# Nanobody substitutions against a halobacterial ABM domain

A tryptophan on one of the target's helices is the most distinctive residue of this binding site, which spans a glutamate-rich helical stretch and the strands beside it. The target is an ABM domain-containing protein from Halobacteria, possibly represented here by a single domain, and the binder is a nanobody (VHH). All structures and effects described below come from computation, and none has been measured in an experiment.

Target sequence: MIVIHSEVPISDESKPEASKILKDMALKSREEPGVIDYRVTFDIETPVTARIIEQYDDWDAVKSHESSSHLESFQQAIEPHMSAEPTLYQYEVTEKIEAEGP

Starting nanobody: QVKLEESGGGSVQTGGSLRLTCAASGRTYLVGGMGWFRQAPGKEREFVSGIGKSGGDTGYADSVKGRFTISRDNAKNTVDLQMNSLKPEDTAIYYCAAQLARPVSDREEVYIYWGQGTQVTVSS

The predicted pose of the binder on its target:
Amino acid sequence: MIVIHSEVPISDESKPEASKILKDMALKSREEPGVIDYRVTFDIETPVTARIIEQYDDWDAVKSHESSSHLESFQQAIEPHMSAEPTLYQYEVTEKIEAEGP
Amino acid sequence: QVKLEESGGGSVQTGGSLRLTCAASGRTYLVGGMGWFRQAPGKEREFVSGIGKSGGDTGYADSVKGRFTISRDNAKNTVDLQMNSLKPEDTAIYYCAAQLARPVSDREEVYIYWGQGTQVTVSS
């Protein structure tokens, strides 16, 4: 399983429009066969930082996502609203286990 | 998205040299480590050489060590493979590939961007 965590700085005045673009991207990405999940949040402490959490079955699923037309459309749409280049973290995960909550 | 385009392939005699170039375009900030793979007729694609984002960490398949040199120019978004002392067994389609992660890797599965390939033919 592959997890990608992106930090996407959004300009303050762009947050409403960026939110629409990010939501559309998340909805379309979750329709992809190899995408386990795709979620976007804004950081509570830095509320103009969008955090994207992406979960994929394997590297082939990441490759399919990276070649999709909706990713290309998203990258073009979001670029004017970003205040800096994104930071990406990637994780190769041996196992995802749902634990008992408190 | 990222597009990779190879150039510099062709035909040479045994002992000859070729220089392959891979140019990255599009959202090149997504390009981490880069590498070269090759596929000979009837064989599986194999790692040839790789280079990390910084350009300081390199890797080579045992079959090409001492003969091939990989280099990177981040200002031009290019990776070069200098191939010296070529042998008939180096005949293959050579593919440029890129990964998100910055360190060098010989693992084909982590490379998510691929070029169309360029033919290298080494004759006796």

Numbering runs sequentially along each chain and follows no antibody scheme. In the starting model, the nanobody's CDR3 meets the tryptophan, target W59, through E109, V110 and I112. Binder I112 also touches target V62, K63 and E66, while binder Y113 hydrogen-bonds to E66. On the target's strands, binder A101 rests against Q90 and binder R107 forms a salt bridge with E92.

In CDR1, R27 hydrogen-bonds to target Q75, Y29 lies against target E85 and P86, and L30 touches target L88. The framework residue Q1 reaches target E66, E72 and Q75. Each trial alters the best design so far and is compared with it.

## Trial 1: L100T/A101G/R107N

With L100T/A101G/R107N in CDR3, the nanobody is predicted to bind much worse. Beforehand, L100 only grazes target I4 and Q90, A101 rests against Q90, and R107 pairs with target E92. The variant cannot be placed reliably, so its contacts are unknown. Asparagine cannot replace arginine's charge and glycine may loosen the loop, but the three effects cannot be separated.

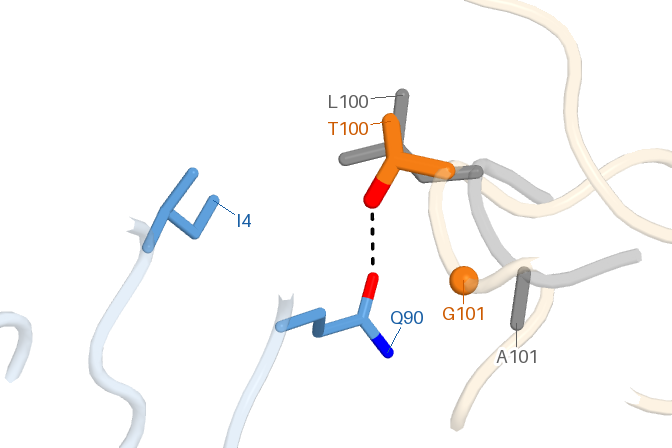
L100T and A101G near target I4 and Q90, with old side chains in gray, new ones in orange and target residues in blue. Throughout, dashed lines are the polar contacts of just the one model drawn; only those that persist from model to model count as bonds in the text.

## Trial 2: L30V/I112T/Y113G

L30V/I112T/Y113G makes the modelled interface deteriorate sharply, leaving no dependable binding position. The substitutions shorten the CDR1 leucine touching target L88, put a hydroxyl into the CDR3 contact with target W59, V62, K63 and E66, and remove the tyrosine side chain bonded to E66. Each plausibly costs buried surface, though their shares are unknown.

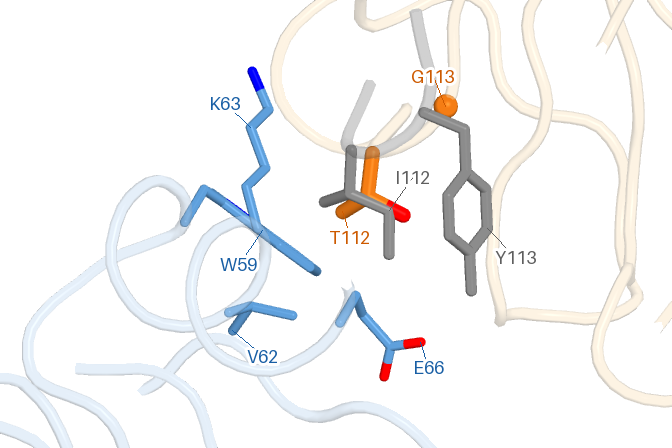
I112T and Y113G with target W59, V62, K63 and E66.

## Trial 3: I112N

I112N alone is predicted to bind far more weakly, and the model no longer settles on a complex. Isoleucine lies against target W59, V62, K63 and E66, whose ring and aliphatic carbons offer a largely nonpolar surface. An amide there would probably give up water without finding good hydrogen-bond partners, which suggests that this position needs a hydrophobic side chain.

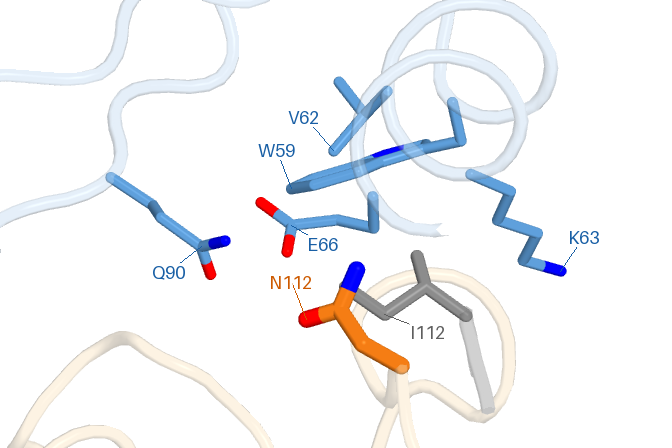
I112N with target W59, V62, K63, E66 and Q90.

## Trial 4: Y29K/L100D/I112T

The Y29K/L100D/I112T variant is predicted to bind much worse, with a placement too uncertain to read. It replaces the CDR1 ring lying against target E85 and P86, introduces an acid near target I4 and Q90, and makes position 112 more polar. That last change resembles I112N and may contribute, but this trial does not isolate it.

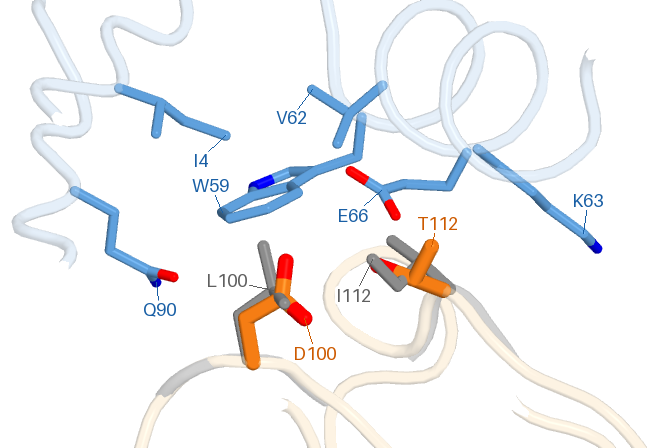
I112T and L100D, laid onto the earlier design's pose, with target I4, W59, V62, K63, E66 and Q90.

## Trial 5: E109G

After E109G, the modelled interface deteriorates severely, and no credible arrangement of the two proteins remains. This CDR3 glutamate lies against target W59 and has no salt bridge. Glycine removes the side chain covering the ring and frees the backbone, either of which could unsettle the loop. The nanobody therefore stays at its starting sequence.

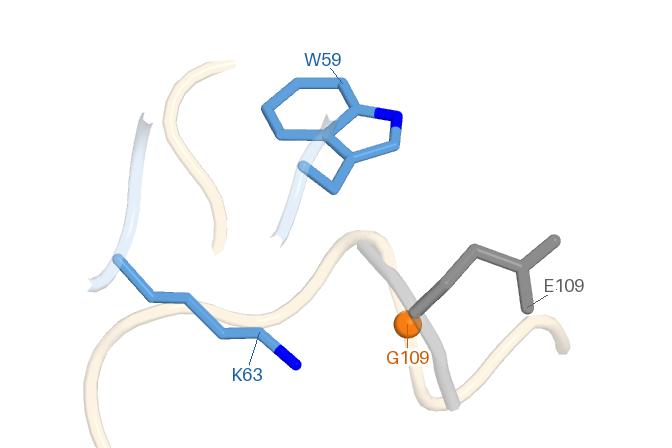
E109G with target W59 and K63.

## Trial 6: L100Q

L100Q is predicted to bind better. Where leucine merely brushes target I4 and Q90, glutamine hydrogen-bonds to target E66 and Q90 and rests against L88. Binder Q1 also gains a hydrogen bond from its backbone to target E72.

Glutamine's amide can both donate and accept hydrogen bonds, and it appears long enough to link a target helix to the neighbouring strand. A poorly engaged hydrophobic residue thus gives way to one matching its polar surroundings. L100Q is carried forward.

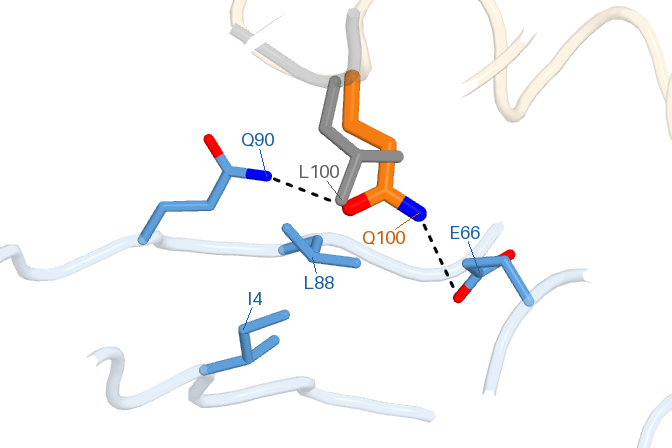
L100Q with target I4, E66, L88 and Q90.

## Trial 7: Q100H

With Q100H, the nanobody is predicted to bind more weakly. Histidine touches target E66 but loses glutamine's hydrogen bonds to E66 and Q90 and its contact with L88. Nearby, the backbone of binder E109 gains a hydrogen bond to target K63, while binder I112 loses contact with that lysine. Polarity alone seems insufficient at position 100, perhaps because a rigid ring cannot aim its nitrogens as the flexible amide does.

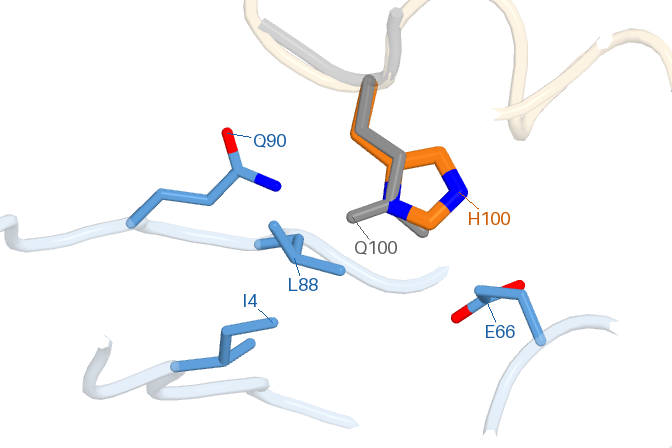
Q100H with target I4, E66, L88 and Q90.

## Trial 8: Q100H/E108Q/Y111E

Q100H/E108Q/Y111E is predicted to bind far worse and yields no trustworthy complex. Besides giving up the glutamine that links target E66 and Q90, it changes two CDR3 residues that only skim target K63. Histidine alone is less damaging, so the added substitutions probably matter, together or separately. Their faint contacts do not explain why, although an effect on loop shape is possible.

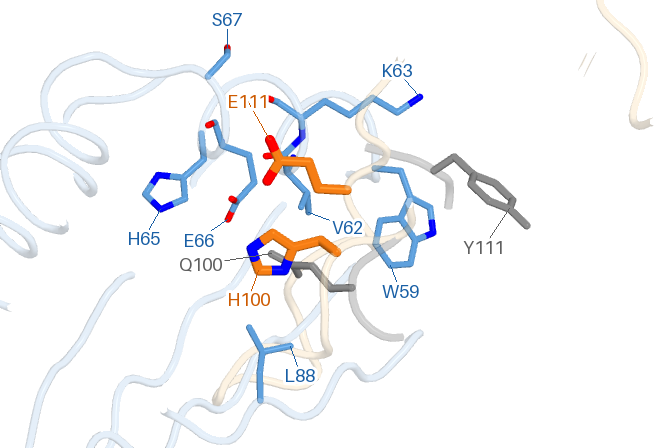
Q100H and Y111E, laid onto the earlier design's pose, with target W59, V62, K63, H65, E66, S67 and L88.

## Trial 9: R27F/Y29M/R102K

With R27F/Y29M/R102K, the modelled interface improves. In the best design so far, R27 has a salt bridge with target E72 and a hydrogen bond to Q75. Phenylalanine gives up both and lies against Q75 and E79. M29 keeps tyrosine's contacts with target E85 and P86 and also reaches E79. CDR3 position 102 has no lasting target contact as either arginine or lysine.

Elsewhere, binder Q1 gains a hydrogen bond to the backbone of target S67, and binder Y113 rests against E66 again. The two CDR1 residues may work by covering the carbon-rich parts of polar side chains, but this trial cannot credit any single substitution. All three join Q100 in the best design so far.

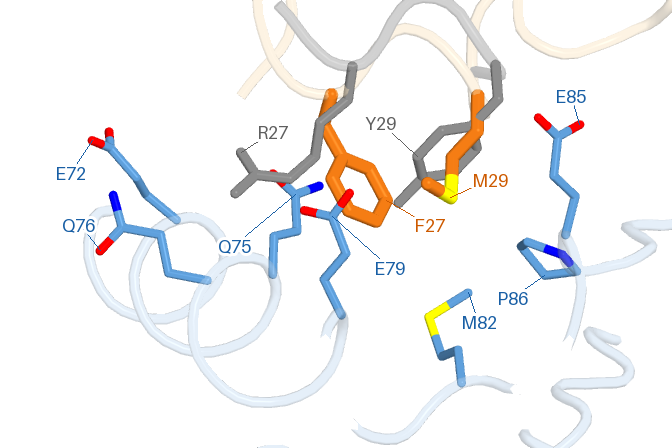
R27F and Y29M with target E72, Q75, Q76, E79, M82, E85 and P86.

## Trial 10: F27L

F27L is predicted to bind much more weakly. Leucine keeps the contact with target Q75 but misses E79. Binder M29 also loses target P86, and binder Q1 loses its hydrogen bond and close contact with target S67. Being hydrophobic is apparently not enough here, and the ring's reach may help seat the neighbouring residues.

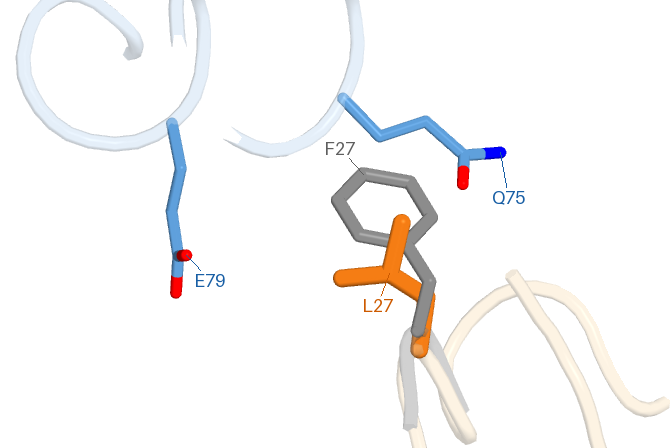
F27L with target Q75 and E79.

## Trial 11: F27Q

The modelled interface deteriorates markedly with F27Q. Glutamine touches target Q75 but not E79, and binder M29 again parts from target P86. The amide finds no hydrogen bond to compensate, so a flexible polar chain seems a poor substitute for the broad face of the ring.

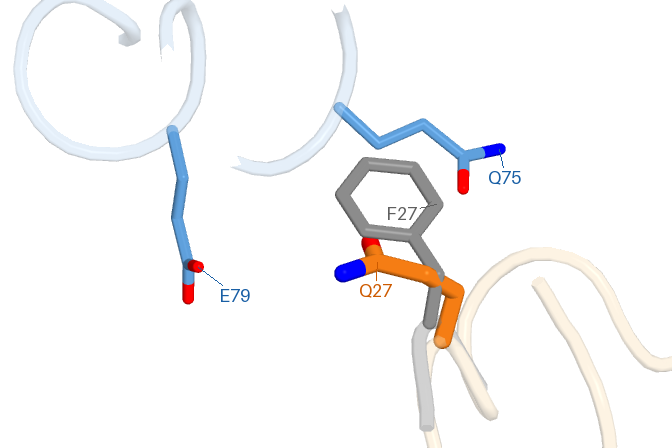
F27Q with target Q75 and E79.

## Trial 12: F27R

Restoring the original arginine with F27R gives a design predicted to bind far worse. R27 touches target Q75, hydrogen-bonds to its backbone and forms a salt bridge with E79. However, binder M29 loses target P86, and binder Q1 loses its hydrogen bond to the S67 backbone.

An exposed salt bridge competes with water and may be worth less than the ring's fit. This reversal shows that phenylalanine matters alongside M29 and K102, without showing what those two contribute.

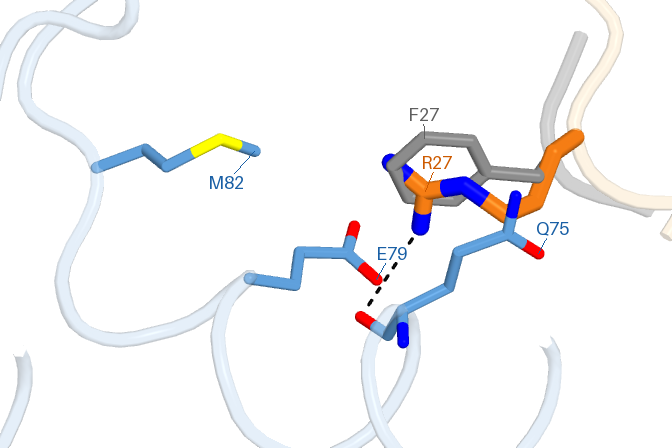
F27R with target Q75, E79 and M82.

## Trial 13: Q100S

Q100S is predicted to bind much worse. Serine makes only a glancing contact with target Q90, in place of glutamine's hydrogen bonds to E66 and Q90 and its contact with L88. Binder Q1 picks up a hydrogen bond to the E66 backbone, which does not make up the difference. Serine is polar but probably too short to span this gap.

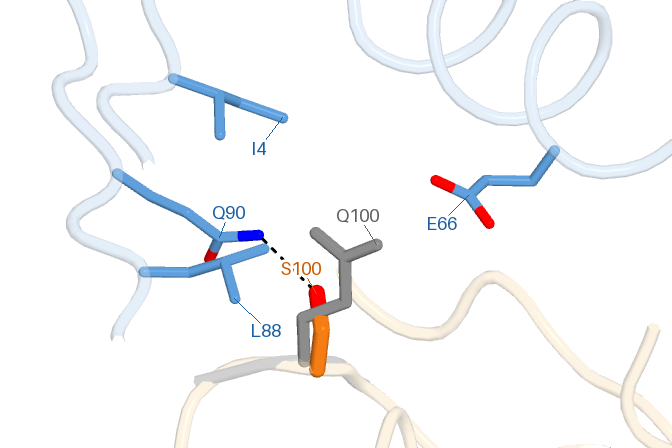
Q100S with target I4, E66, L88 and Q90.

## Trial 14: V110S

V110S causes the modelled interface to deteriorate drastically, leaving the nanobody without a well-defined position. In CDR3, valine sets its branched hydrocarbon against target W59. Serine is smaller and prefers water, so the likely cost is lost nonpolar cover over the tryptophan.

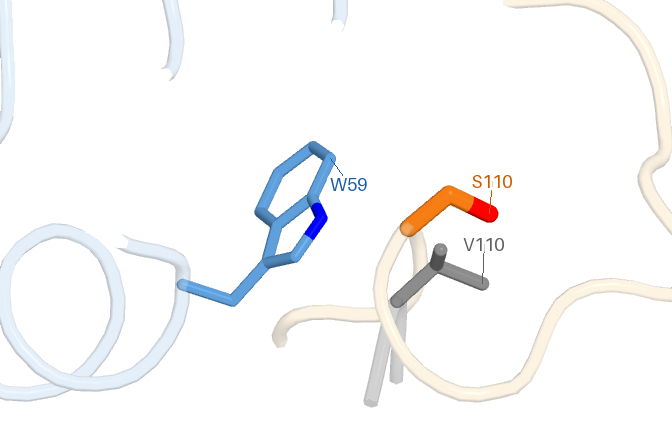
V110S with target W59.

## Trial 15: F27R/V31T/Q100L

F27R/V31T/Q100L is predicted to bind far more weakly. R27 touches target Q75 without reaching E79, L100 returns to grazing target I4 and Q90, and binder M29 loses target P86. CDR1 position 31 makes no persistent target contact before or after. Both reversions are unfavorable in single-substitution comparisons and could account for the result, leaving the effect of V31T unknown.

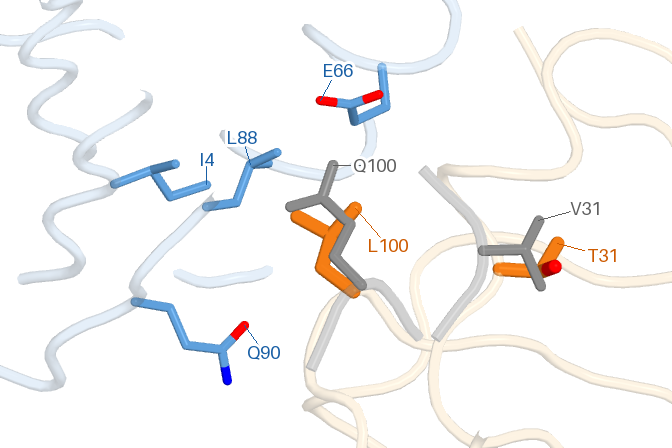
Q100L and V31T with target I4, E66, L88 and Q90.

## Trial 16: F27N

With F27N, the nanobody is predicted to bind worse. Asparagine touches and hydrogen-bonds to target Q75 but gives up E79. The penalty is smaller than for leucine, glutamine or arginine, possibly because it adds a hydrogen bond while the surrounding contacts, including binder M29 with target P86, survive.

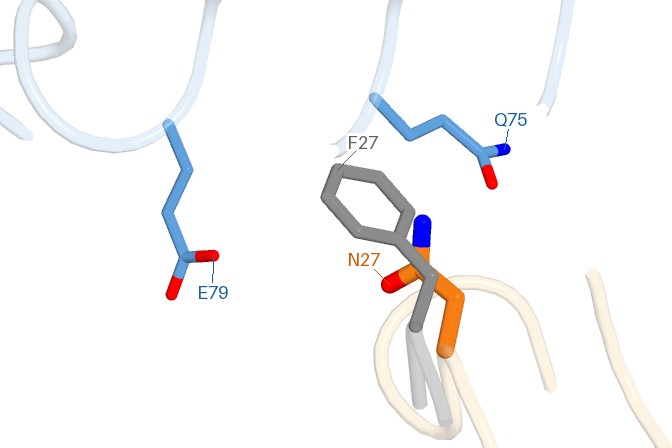
F27N with target Q75 and E79.

## Trial 17: F27I

F27I is predicted to bind much more weakly. Like leucine, isoleucine touches target Q75 and falls short of E79, and here binder Q100 also loses contact with target L88. Binder M29 keeps target P86, so losing that contact cannot explain every setback at position 27. The common feature is the absence of a ring lying across both Q75 and E79.

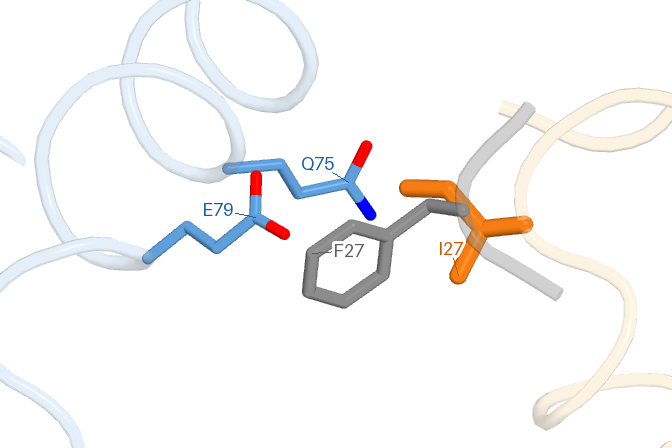
F27I with target Q75 and E79.

## Trial 18: F27R/V110D/I112W

The modelled interface deteriorates greatly with F27R/V110D/I112W, and no reliable complex emerges. The variant removes the ring from target Q75 and E79, puts a charge where valine meets target W59, and adds bulk where isoleucine meets target V62, K63 and E66. F27R is costly by itself and aspartate probably suits the tryptophan poorly, so I112W cannot be judged separately.

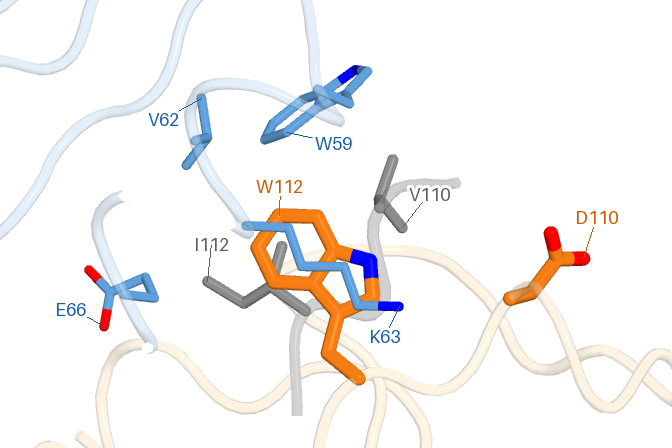
I112W and V110D with target W59, V62, K63 and E66.

## Trial 19: E109D

E109D is predicted to bind about as well as the best design so far. Aspartate keeps the contact with target W59 but sits near the like charge of target E92. Binder L30 gains contact with target L88 as binder Q100 loses it. Unlike glycine, the shorter acid seems to preserve what this position needs. With no clear gain, E109 stays.

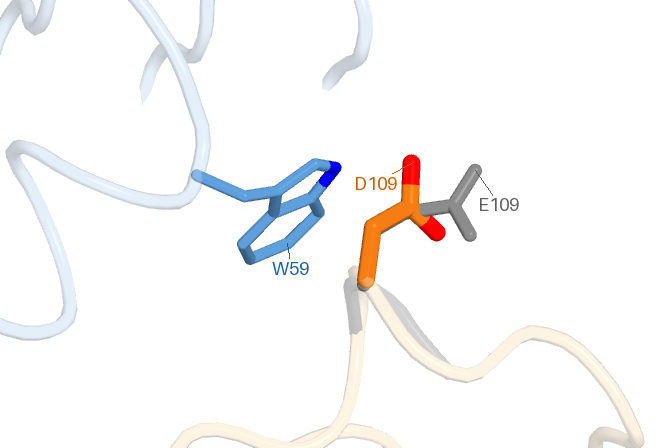
E109D with target W59.

## The resulting design

The best design overall is that of trial 9, which carries R27F/Y29M/Q100 in place of the starting R27, Y29 and L100, together with R102K. It is predicted to bind far more tightly than the starting nanobody, although its modelled interface is only moderately certain.

Final nanobody: QVKLEESGGGSVQTGGSLRLTCAASGFTMLVGGMGWFRQAPGKEREFVSGIGKSGGDTGYADSVKGRFTISRDNAKNTVDLQMNSLKPEDTAIYYCAAQQAKPVSDREEVYIYWGQGTQVTVSS

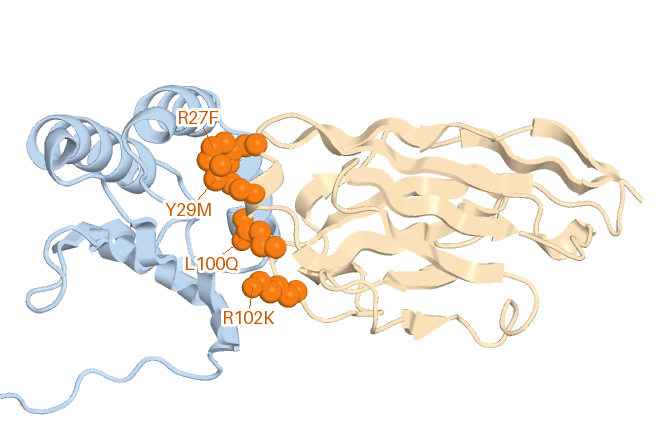
The whole final complex, with the target in pale blue, the binder in pale orange and the side chains that differ from the start as orange spheres.

## What this target wants from a binder

The predictions favor hydrophobic cover over target W59 and the adjoining V62, K63 and E66, supplied by binder V110 and I112. Binder position 109 also meets W59 and works with either glutamate or aspartate. Between target E66 and Q90, they favor glutamine at binder position 100, whose amide reaches both partners. Across target Q75 and E79, they favor the phenylalanine ring at binder position 27 over every alternative tried.

The modelled interface also includes binder M29 against target E79, E85 and P86, binder R107 paired with target E92, binder Y113 bonded to target E66, and binder Q1 bonded to target S67, S68 and Q75. None of these is tested alone, so the case for keeping them is less direct.

The predictions argue against small polar residues at 110 and 112, glycine at 109, and leucine, histidine or serine at 100. They also discourage adding a positive charge simply because the site is acidic: at position 27, a well-fitting ring is expected to bind better than an arginine with a salt bridge.